The target is a bacterial DUF5615 domain-containing protein.

Target sequence: MRYYLDEDLSPLAAQTARAHGVDATCSHECGRNGASDDAQLAFAAAEGRVMVTRNARDYCRFTEEFQRLGLPHAGLLLVPPSLPNDAPWRIGLALVQYDRAHPQGMAPYMVDYLRPPTAEK

Starting nanobody, numbered sequentially along the chain rather than by an antibody scheme: QVQLQESGGGLVQPGGSLRLSCAASGLIDRIYLMSWYRQAPGKERELVATTNADGTRIQYADSVKGRFTISRDNAKNTVSLQMNSLKPEDTAVYYCNLIATRRGRVLEYWGQGTQVTVSS

Modelled complex:
């Protein structure tokens, strides 16, 4: 799968995931900081990327809107409070763990949570 | 294929008004979002205003709230930005942005930008 991280997530999370062979980028690296959340989701969808964010309420609402309108959507992956922003490499490792656990990918409009990584290195 | 043409920029005194307009041409199946962004020299591009297709969800940057009004004309595929009570800090290149569908794909389009300068 390919991933797109929200502006609120550190570029280091995407960099950590890429270091482990996972295709991840972020709003920071794509020059998309300051775009609205629905525009961010549209960009992720257009790129065929799973949207990765901490903002569950807004992105779940926009996921429902995308489904109702028949807009493309590659999946939504939420960062839980147990993966805080002060350890961004752990968010990247959690993404790697998720990617390896789901070789079939996410279904369109699927919503799921990252889990804390079991690998610390 | 799709082109966005911005108009209405220019030089205006503080406290003045301008109306920006953006017309979309080309093949579009459905418009999802129409937005205005701006970029001042040495700053990152920022969202100014955005509207969804039916106008039920409109957002403004805090710095322009109460002074700027976004509107759209669905029949002409046009979005406008009425800018009142302009300040020197509103000086920027203003870009029209369109998120739309074409043949089952979501596509993003940008205009070329129009300069707005607020100066005595």
């Amino acid at each position: 799968m390919r991933y797109y991280l929200d502006e609120d997530l550190s570029p280091l999370a995407a960099q950590t995931a890429r270091a482990h062979g996972v295709d991840a980028t972020c709003s920071h690296e794509c020059g998309r900081n300051g775009a609205s959340d629905d525009a961010q989701l549209a960009f992720a969808a257009a790129e065929g990327r799973v949207m990765v964010t901490r903002n569950a309420r807004d992105y779940c609402r926009f996921t429902e809107e995308f489904q109702r309108l028949g807009l493309p959507h590659a999946g939504l992956l939420l960062v839980p409070p147990s993966l805080p922003n002060d350890a961004p490499w752990r968010i990247g490792l959690a993404l790697v763990q998720y990617d390896r656990a789901h070789p079939q990918g996410m279904a369109p409009y699927m919503v799921d949570y990252l889990r804390p990584p079991t690998a610390e290195k | 294929q799709v082109q966005l043409q911005e108009s209405g920029g220019g030089l205006v005194q503080p406290g003045g008004s301008l109306r920006l307009s953006c017309a979309a041409s080309g093949l579009i199946d459905r418009i999802y979002l129409m937005s205005w962004y701006r970029q001042a020299p040495g700053k990152e591009r920022e969202l100014v205003a955005t509207t969804n297709a039916d106008g039920t969800r409109i957002q403004y940057a805090d710095s322009v709230k109460g002074r700027f009004t976004i509107s759209r004309d669905n029949a002409k595929n046009t979005v406008s930005l009425q800018m009142n009570s302009l300040k020197p800090e509103d000086t920027a290149v203003y870009y029209c942005n369109l998120i739309a569908t074409r043949r089952g794909r979501v596509l993003e389009y940008w205009g070329q930008g129009t300069q707005v300068t607020v100066s005595s």

All structures here are computed, and every verdict on binding comes from a prediction of the interface, not from a measurement.

What happens when the binder's CDR1 takes the substitution Y to L at position 32?

Result: Predicted binding is much weaker than for the parent, the best design so far, which stays in place. Y32 lies against the target's D38, E65, F66, L69 and L71 and makes a hydrogen bond to E65. With leucine, the binder cannot be placed reliably on the target. Leucine is hydrophobic, but it lacks the broad ring and the hydroxyl that probably suit this partly oily, partly acidic patch.

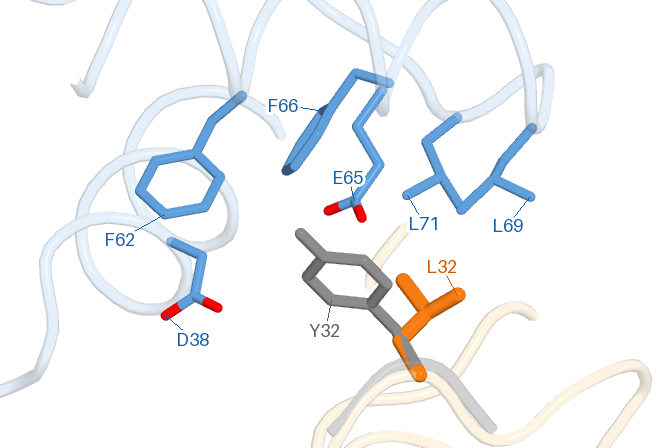
Y to L at position 32, overlaid on the parent's pose, with the old side chain gray, the new one orange and target residues D38, F62, E65, F66, L69 and L71 blue. These views use one predicted model apiece and draw its polar contacts as dashes; some don't hold up in repeat predictions, and the text doesn't count them.

How does the binder fare with R to K at position 30, in CDR1, together with V to S at position 106, in CDR3?

Result: The pair makes predicted binding much weaker and is dropped. In the parent, R30 donates a hydrogen bond to the backbone of target L69, while V106 rests on target A42, A46 and P72. The variant has no dependable pose. A small polar serine seems ill suited to that nonpolar surface, but the two substitutions cannot be judged separately.

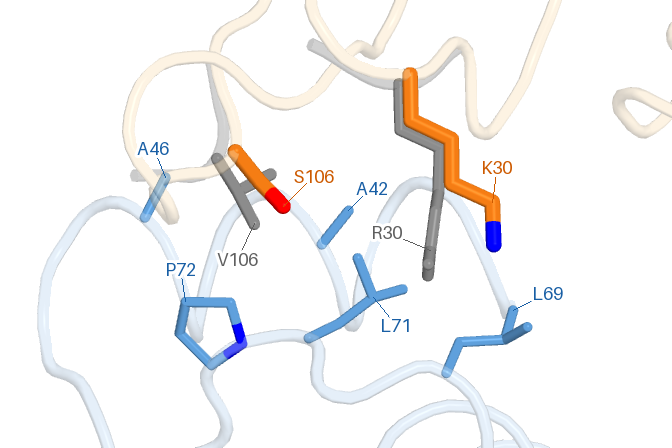
V to S at position 106 and R to K at position 30, overlaid on the parent's pose, with target A42, A46, L69, L71 and P72.

What does D to S at position 54, in CDR2, do?

Result: Predicted binding is about the same, so the parent keeps D54. Neither side chain makes a lasting contact with the target, which may be why losing this negative charge matters so little.

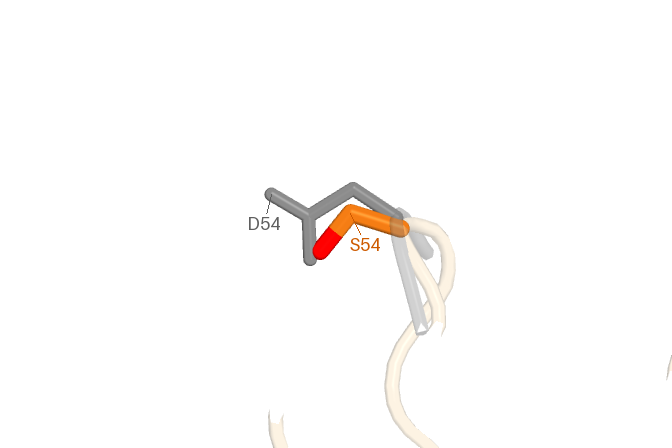
D to S at position 54, with no target residue near enough to draw.

What follows from R to N at position 30, combined with T to S at position 56 in CDR2?

Result: Predicted binding is stronger, and this design becomes the parent. N30 gives up the hydrogen bond to the backbone of target L69 and forms no stable contact in its place. Position 56 stays off the target with either residue. The contacts do not explain the gain, and neither substitution can claim it alone, but the old hydrogen bond appears dispensable.

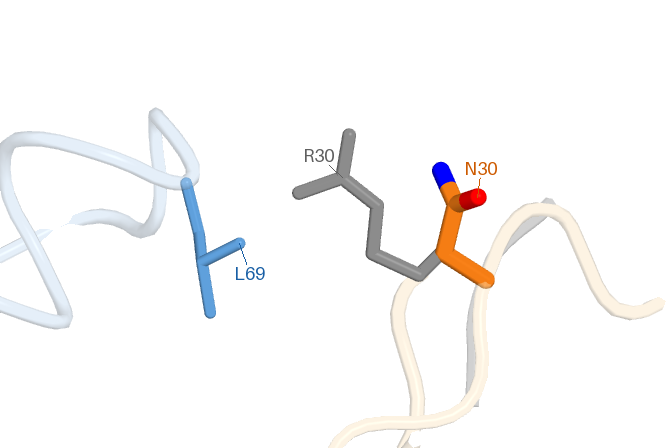
R to N at position 30, with target L69.

Staying in CDR2, what about R to Y at position 57?

Result: With tyrosine, predicted binding is much weaker, and R57 is kept. The arginine forms salt bridges with the target's D38 and E65 and leans on F62, all of them in helices. The variant yields no trustworthy pose. Tyrosine could in principle meet a phenylalanine ring, but it has no positive charge to offer the two acids.

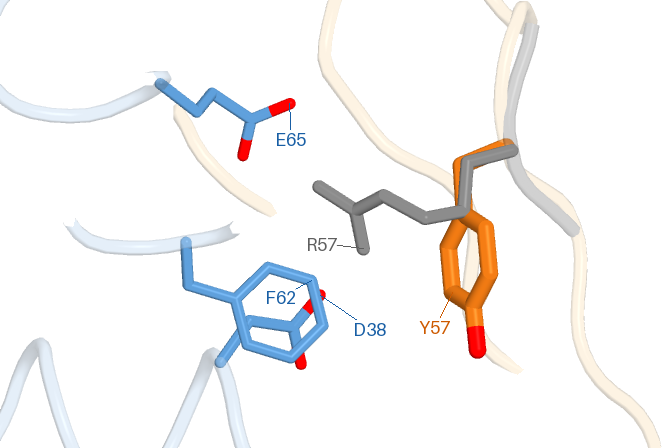
R to Y at position 57, overlaid on the parent's pose, with target D38, F62 and E65.

And R to H at position 57?

Result: Again predicted binding is much weaker, the pose is uncertain and the parent stands. Histidine is shorter than arginine and mostly uncharged near neutral pH, so it probably cannot reproduce the salt bridges to target D38 and E65.

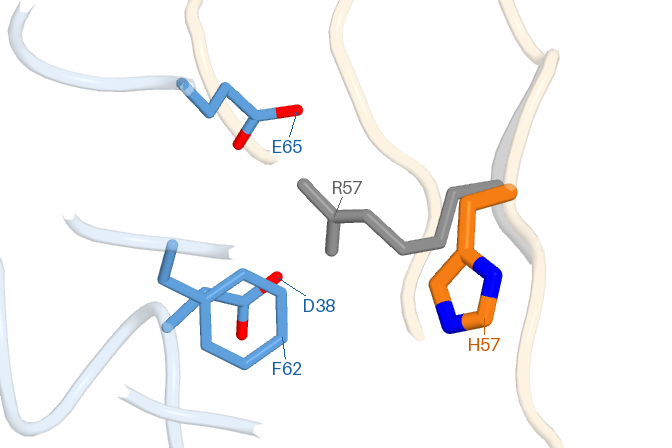
R to H at position 57, overlaid on the parent's pose, with target D38, F62 and E65.

What comes of G to D at position 104, in CDR3?

Result: There is no appreciable change in predicted binding, and the glycine stays. Both residues only graze the target's P72. This position seems to lie at the rim of the interface, where an added charge has little to gain or disturb.

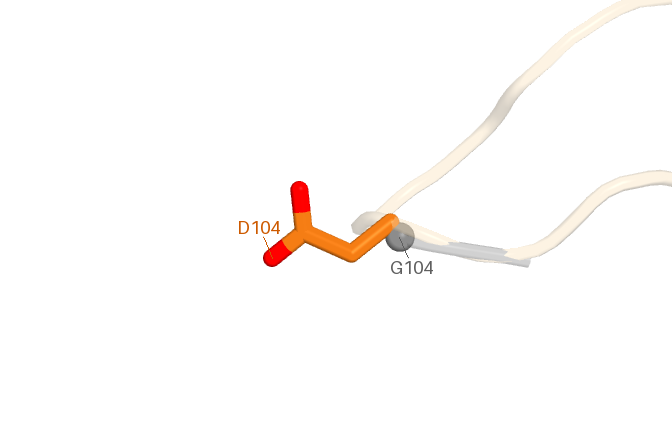
G to D at position 104, with no target residue close enough to be shown.

How does Y to R at position 32 turn out?

Result: This variant is rejected, with much weaker predicted binding and no settled pose. Arginine might seem a natural partner for the target's D38 and E65, but Y32 also covers F66, L69 and L71. A flexible, charged side chain is probably a poor replacement for a ring against those hydrophobic residues.

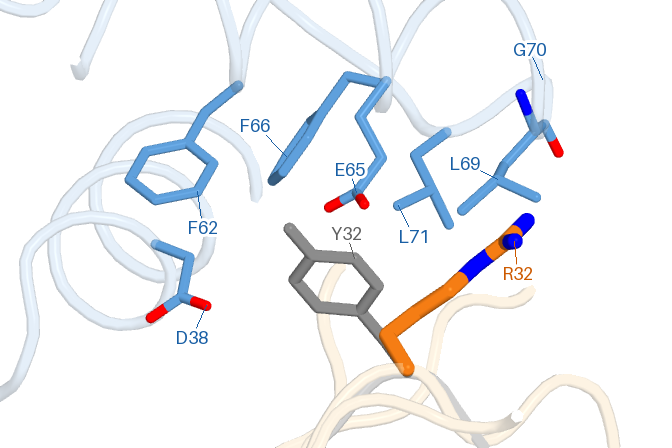
Y to R at position 32, overlaid on the parent's pose, with target D38, F62, E65, F66, L69, G70 and L71.

What if Y to W at position 32 comes with I to N at position 99, in CDR3?

Result: Together they leave predicted binding much weaker, and neither is kept. The parent's I99 sits on the target's A39 and A42, and the variant cannot be positioned with confidence. Tryptophan is bulkier than tyrosine and has no hydroxyl for target E65, while asparagine brings a polar amide to two methyl groups. Either change, or both, could be responsible.

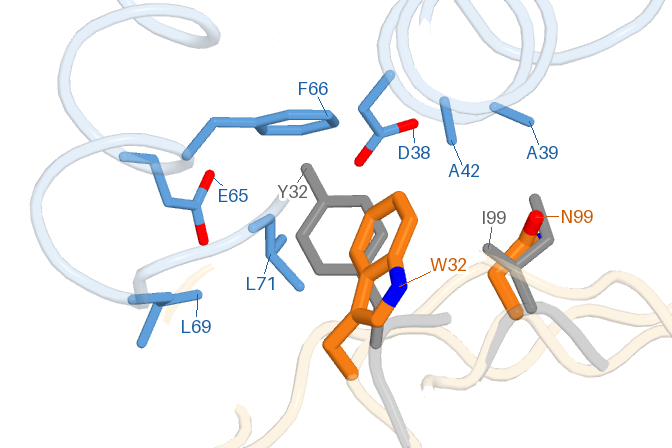
Y to W at position 32 and I to N at position 99, with target D38, A39, A42, E65, F66, L69 and L71.

What is the effect of V to L at position 106?

Result: Predicted binding becomes much stronger, and the L106 design is the new parent. Valine touches the target's A42, A46 and P72, whereas leucine keeps A42 and P72 and lets go of A46. The gain therefore does not come from reaching more residues. Leucine is longer and branches farther from the backbone, so it may fit more snugly between the helix bearing A42 and the loop bearing P72.

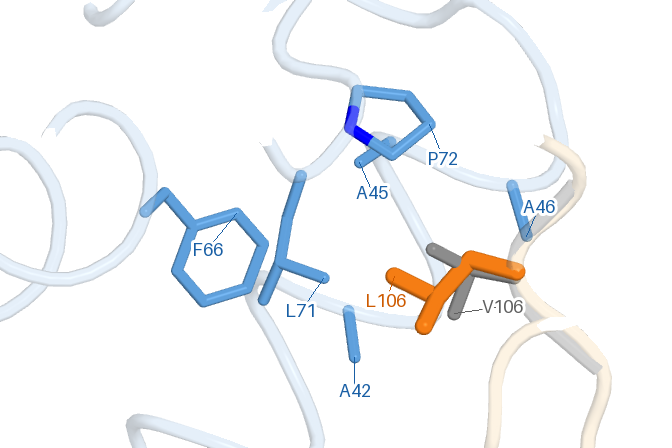
V to L at position 106, with target A42, A45, A46, F66, L71 and P72.

Elsewhere in CDR3, what does T to R at position 101 bring?

Result: Much weaker predicted binding, so T101 remains. The threonine only brushes target L71, while the arginine makes a hydrogen bond to the backbone of target G70. A new hydrogen bond is no guarantee of improvement. The contacts leave the loss unexplained, though a long, charged side chain may be hard to accommodate beside this hydrophobic stretch.

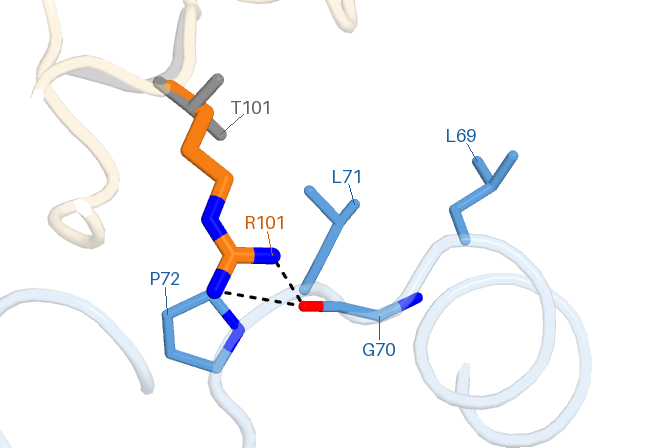
T to R at position 101, with target L69, G70, L71 and P72.

How does the design respond to I to F at position 99?

Result: Phenylalanine gives stronger predicted binding and is carried into the parent. It retains isoleucine's contacts with target A39 and A42 and also reaches F43. The binder's Y32 gains a contact with A42 as well. Small alanines leave room on the face of a helix, and the larger ring plausibly fills that room while meeting an aromatic partner.

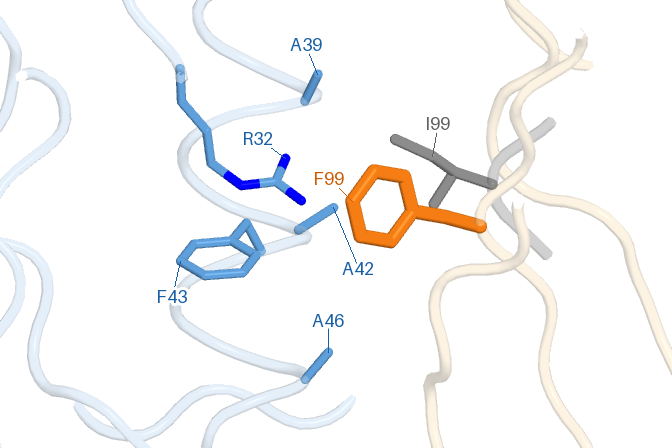
I to F at position 99, with target R32, A39, A42, F43 and A46.

What happens with N to S at position 30 plus L to P at position 106?

Result: Predicted binding is much weaker, and the parent is unchanged. Position 30 has no lasting contact before or after. P106 keeps target P72 but trades A42 for A45 and A46. The binder's T101 gains a contact with P72, and its framework L47 one with target S36. Meanwhile Y32 loses D38 and E65, including its hydrogen bond. Proline's restricted backbone may shift how the binder sits, though this trial does not isolate it.

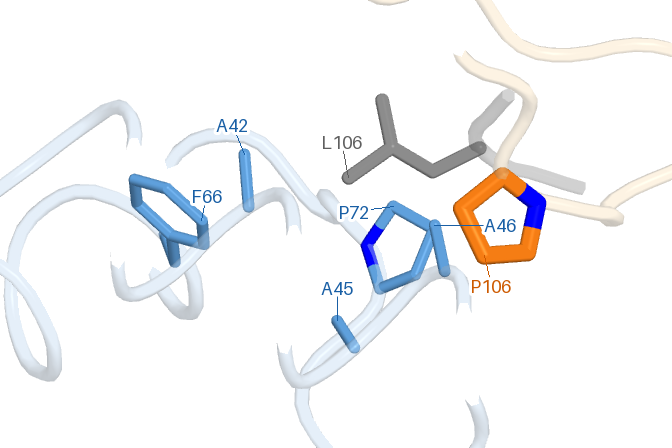
L to P at position 106, with target A42, A45, A46, F66 and P72.

Returning to CDR1, what about Y to V at position 32?

Result: Valine makes predicted binding weaker and is not adopted. Of the tyrosine's partners on the target, D38, A42, E65, F66, L69 and L71, only L71 remains, and the hydrogen bond is gone. The binder's L106 picks up target A46, apparently too little to compensate. Valine is presumably too short to span the patch, although the contacts do not say why it retains a pose when leucine, in an earlier parent, does not.

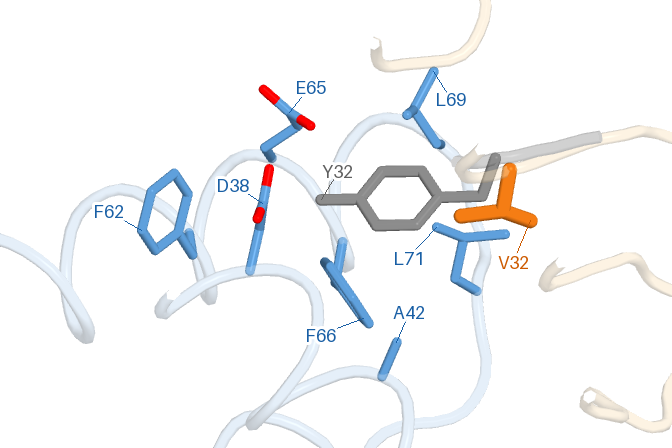
Y to V at position 32, with target D38, A42, F62, E65, F66, L69 and L71.

What do two CDR3 substitutions, R to S at position 103 and L to P at position 106, do together?

Result: The combination is discarded, as its predicted binding is much weaker. Neither residue at 103 holds a steady contact, and P106 lies on target A46 and P72 instead of A42 and P72. The binder's Y32 and T101 gain contact with P72, and R57 lies more closely against D38. Yet Y32 again loses D38, E65 and the hydrogen bond. Seeing that loss in both proline variants points to P106 as the likely cause, even though it is never tested alone.

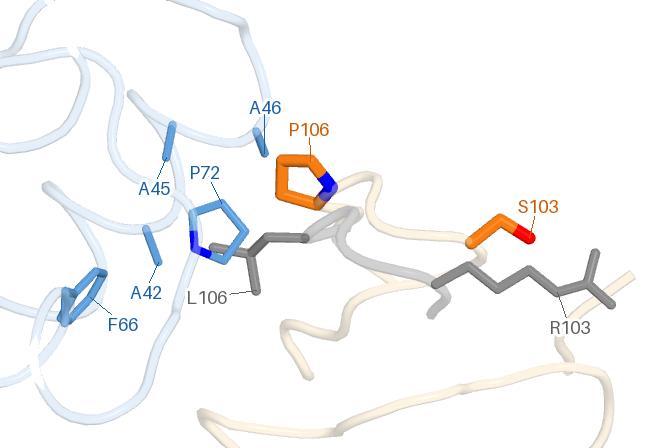
L to P at position 106 and R to S at position 103, with target A42, A45, A46, F66 and P72.

Where does R to L at position 57, paired with L to I at position 106, lead?

Result: Predicted binding comes out weaker, so the parent keeps R57 and L106. L57 still touches target F62, but the salt bridges to D38 and E65 vanish. I106 holds on to P72 and exchanges A42 for A45 and A46. The missing charge fits the other results at 57, but the shift at 106 may also contribute. Why this loss is milder than with tyrosine or histidine is unclear, and the parent has changed since those trials.

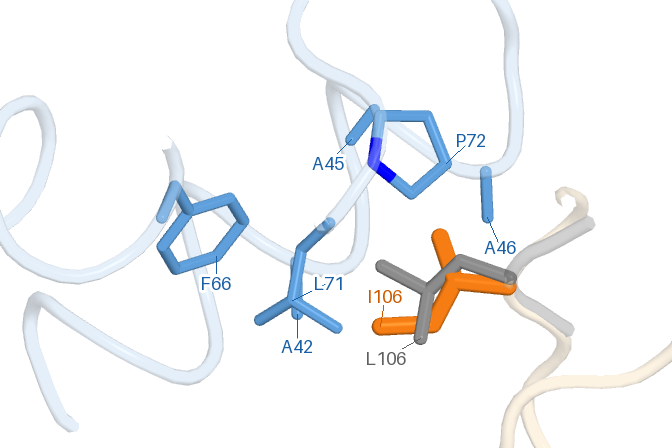
L to I at position 106, with target A42, A45, A46, F66, L71 and P72.

What does L to A at position 33, in CDR1, do?

Result: With alanine, predicted binding is much weaker, and L33 stays. Leucine rests against the target's D38 and A39, while alanine maintains no contact at all. A lone methyl group probably falls short of the helix, leaving a gap near the residues that Y32, R57 and F99 engage.

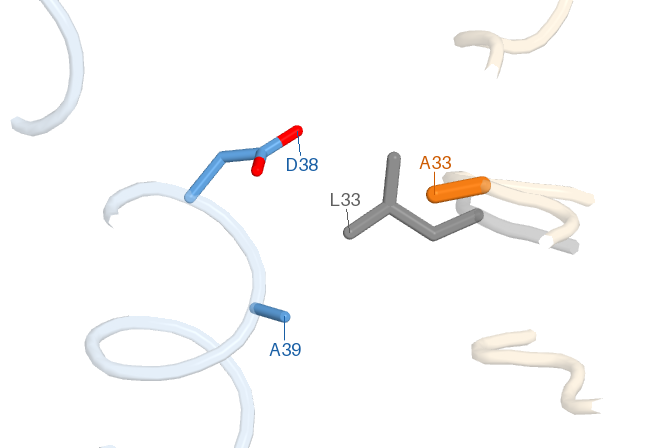
L to A at position 33, with target D38 and A39.

The best design overall carries R to N at position 30, T to S at position 56, I to F at position 99 and V to L at position 106. Its interface is modelled with confidence, and its predicted binding is much stronger than that of the starting nanobody.

Final sequence: QVQLQESGGGLVQPGGSLRLSCAASGLIDNIYLMSWYRQAPGKERELVATTNADGSRIQYADSVKGRFTISRDNAKNTVSLQMNSLKPEDTAVYYCNLFATRRGRLLEYWGQGTQVTVSS

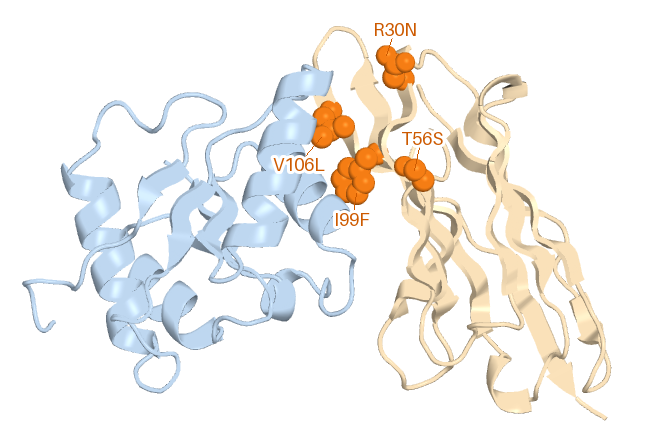
The whole final complex, with the target pale blue, the binder pale orange and the side chains that differ from the start as orange spheres.

What, then, does this target want from a binder? The predictions favor hydrophobic cover for its helical surface and the neighboring L71 and P72, with polar partners for its two acids, D38 and E65. At binder position 32 they favor tyrosine, whose ring spans the nonpolar residues while its hydroxyl can bond to E65. At 57 they favor arginine, which pairs with both acids and lies against F62.

Three more binder positions favor sizeable hydrophobic side chains: leucine at 33 against target D38 and A39, phenylalanine at 99 against A39, A42 and F43, and leucine at 106 against A42 and P72. The binder's E108 forms a salt bridge with the target's R32 in both the starting and final designs, but no trial tests its worth. Binder positions 54 and 104 tolerate the substitutions tried, and 30 need not touch the target.

The predictions argue against replacing Y32, removing the charge at 57, trimming L33 to alanine or putting arginine at 101. Proline or serine at 106 and asparagine at 99 also look unfavorable, with less certainty because each appears only alongside another substitution.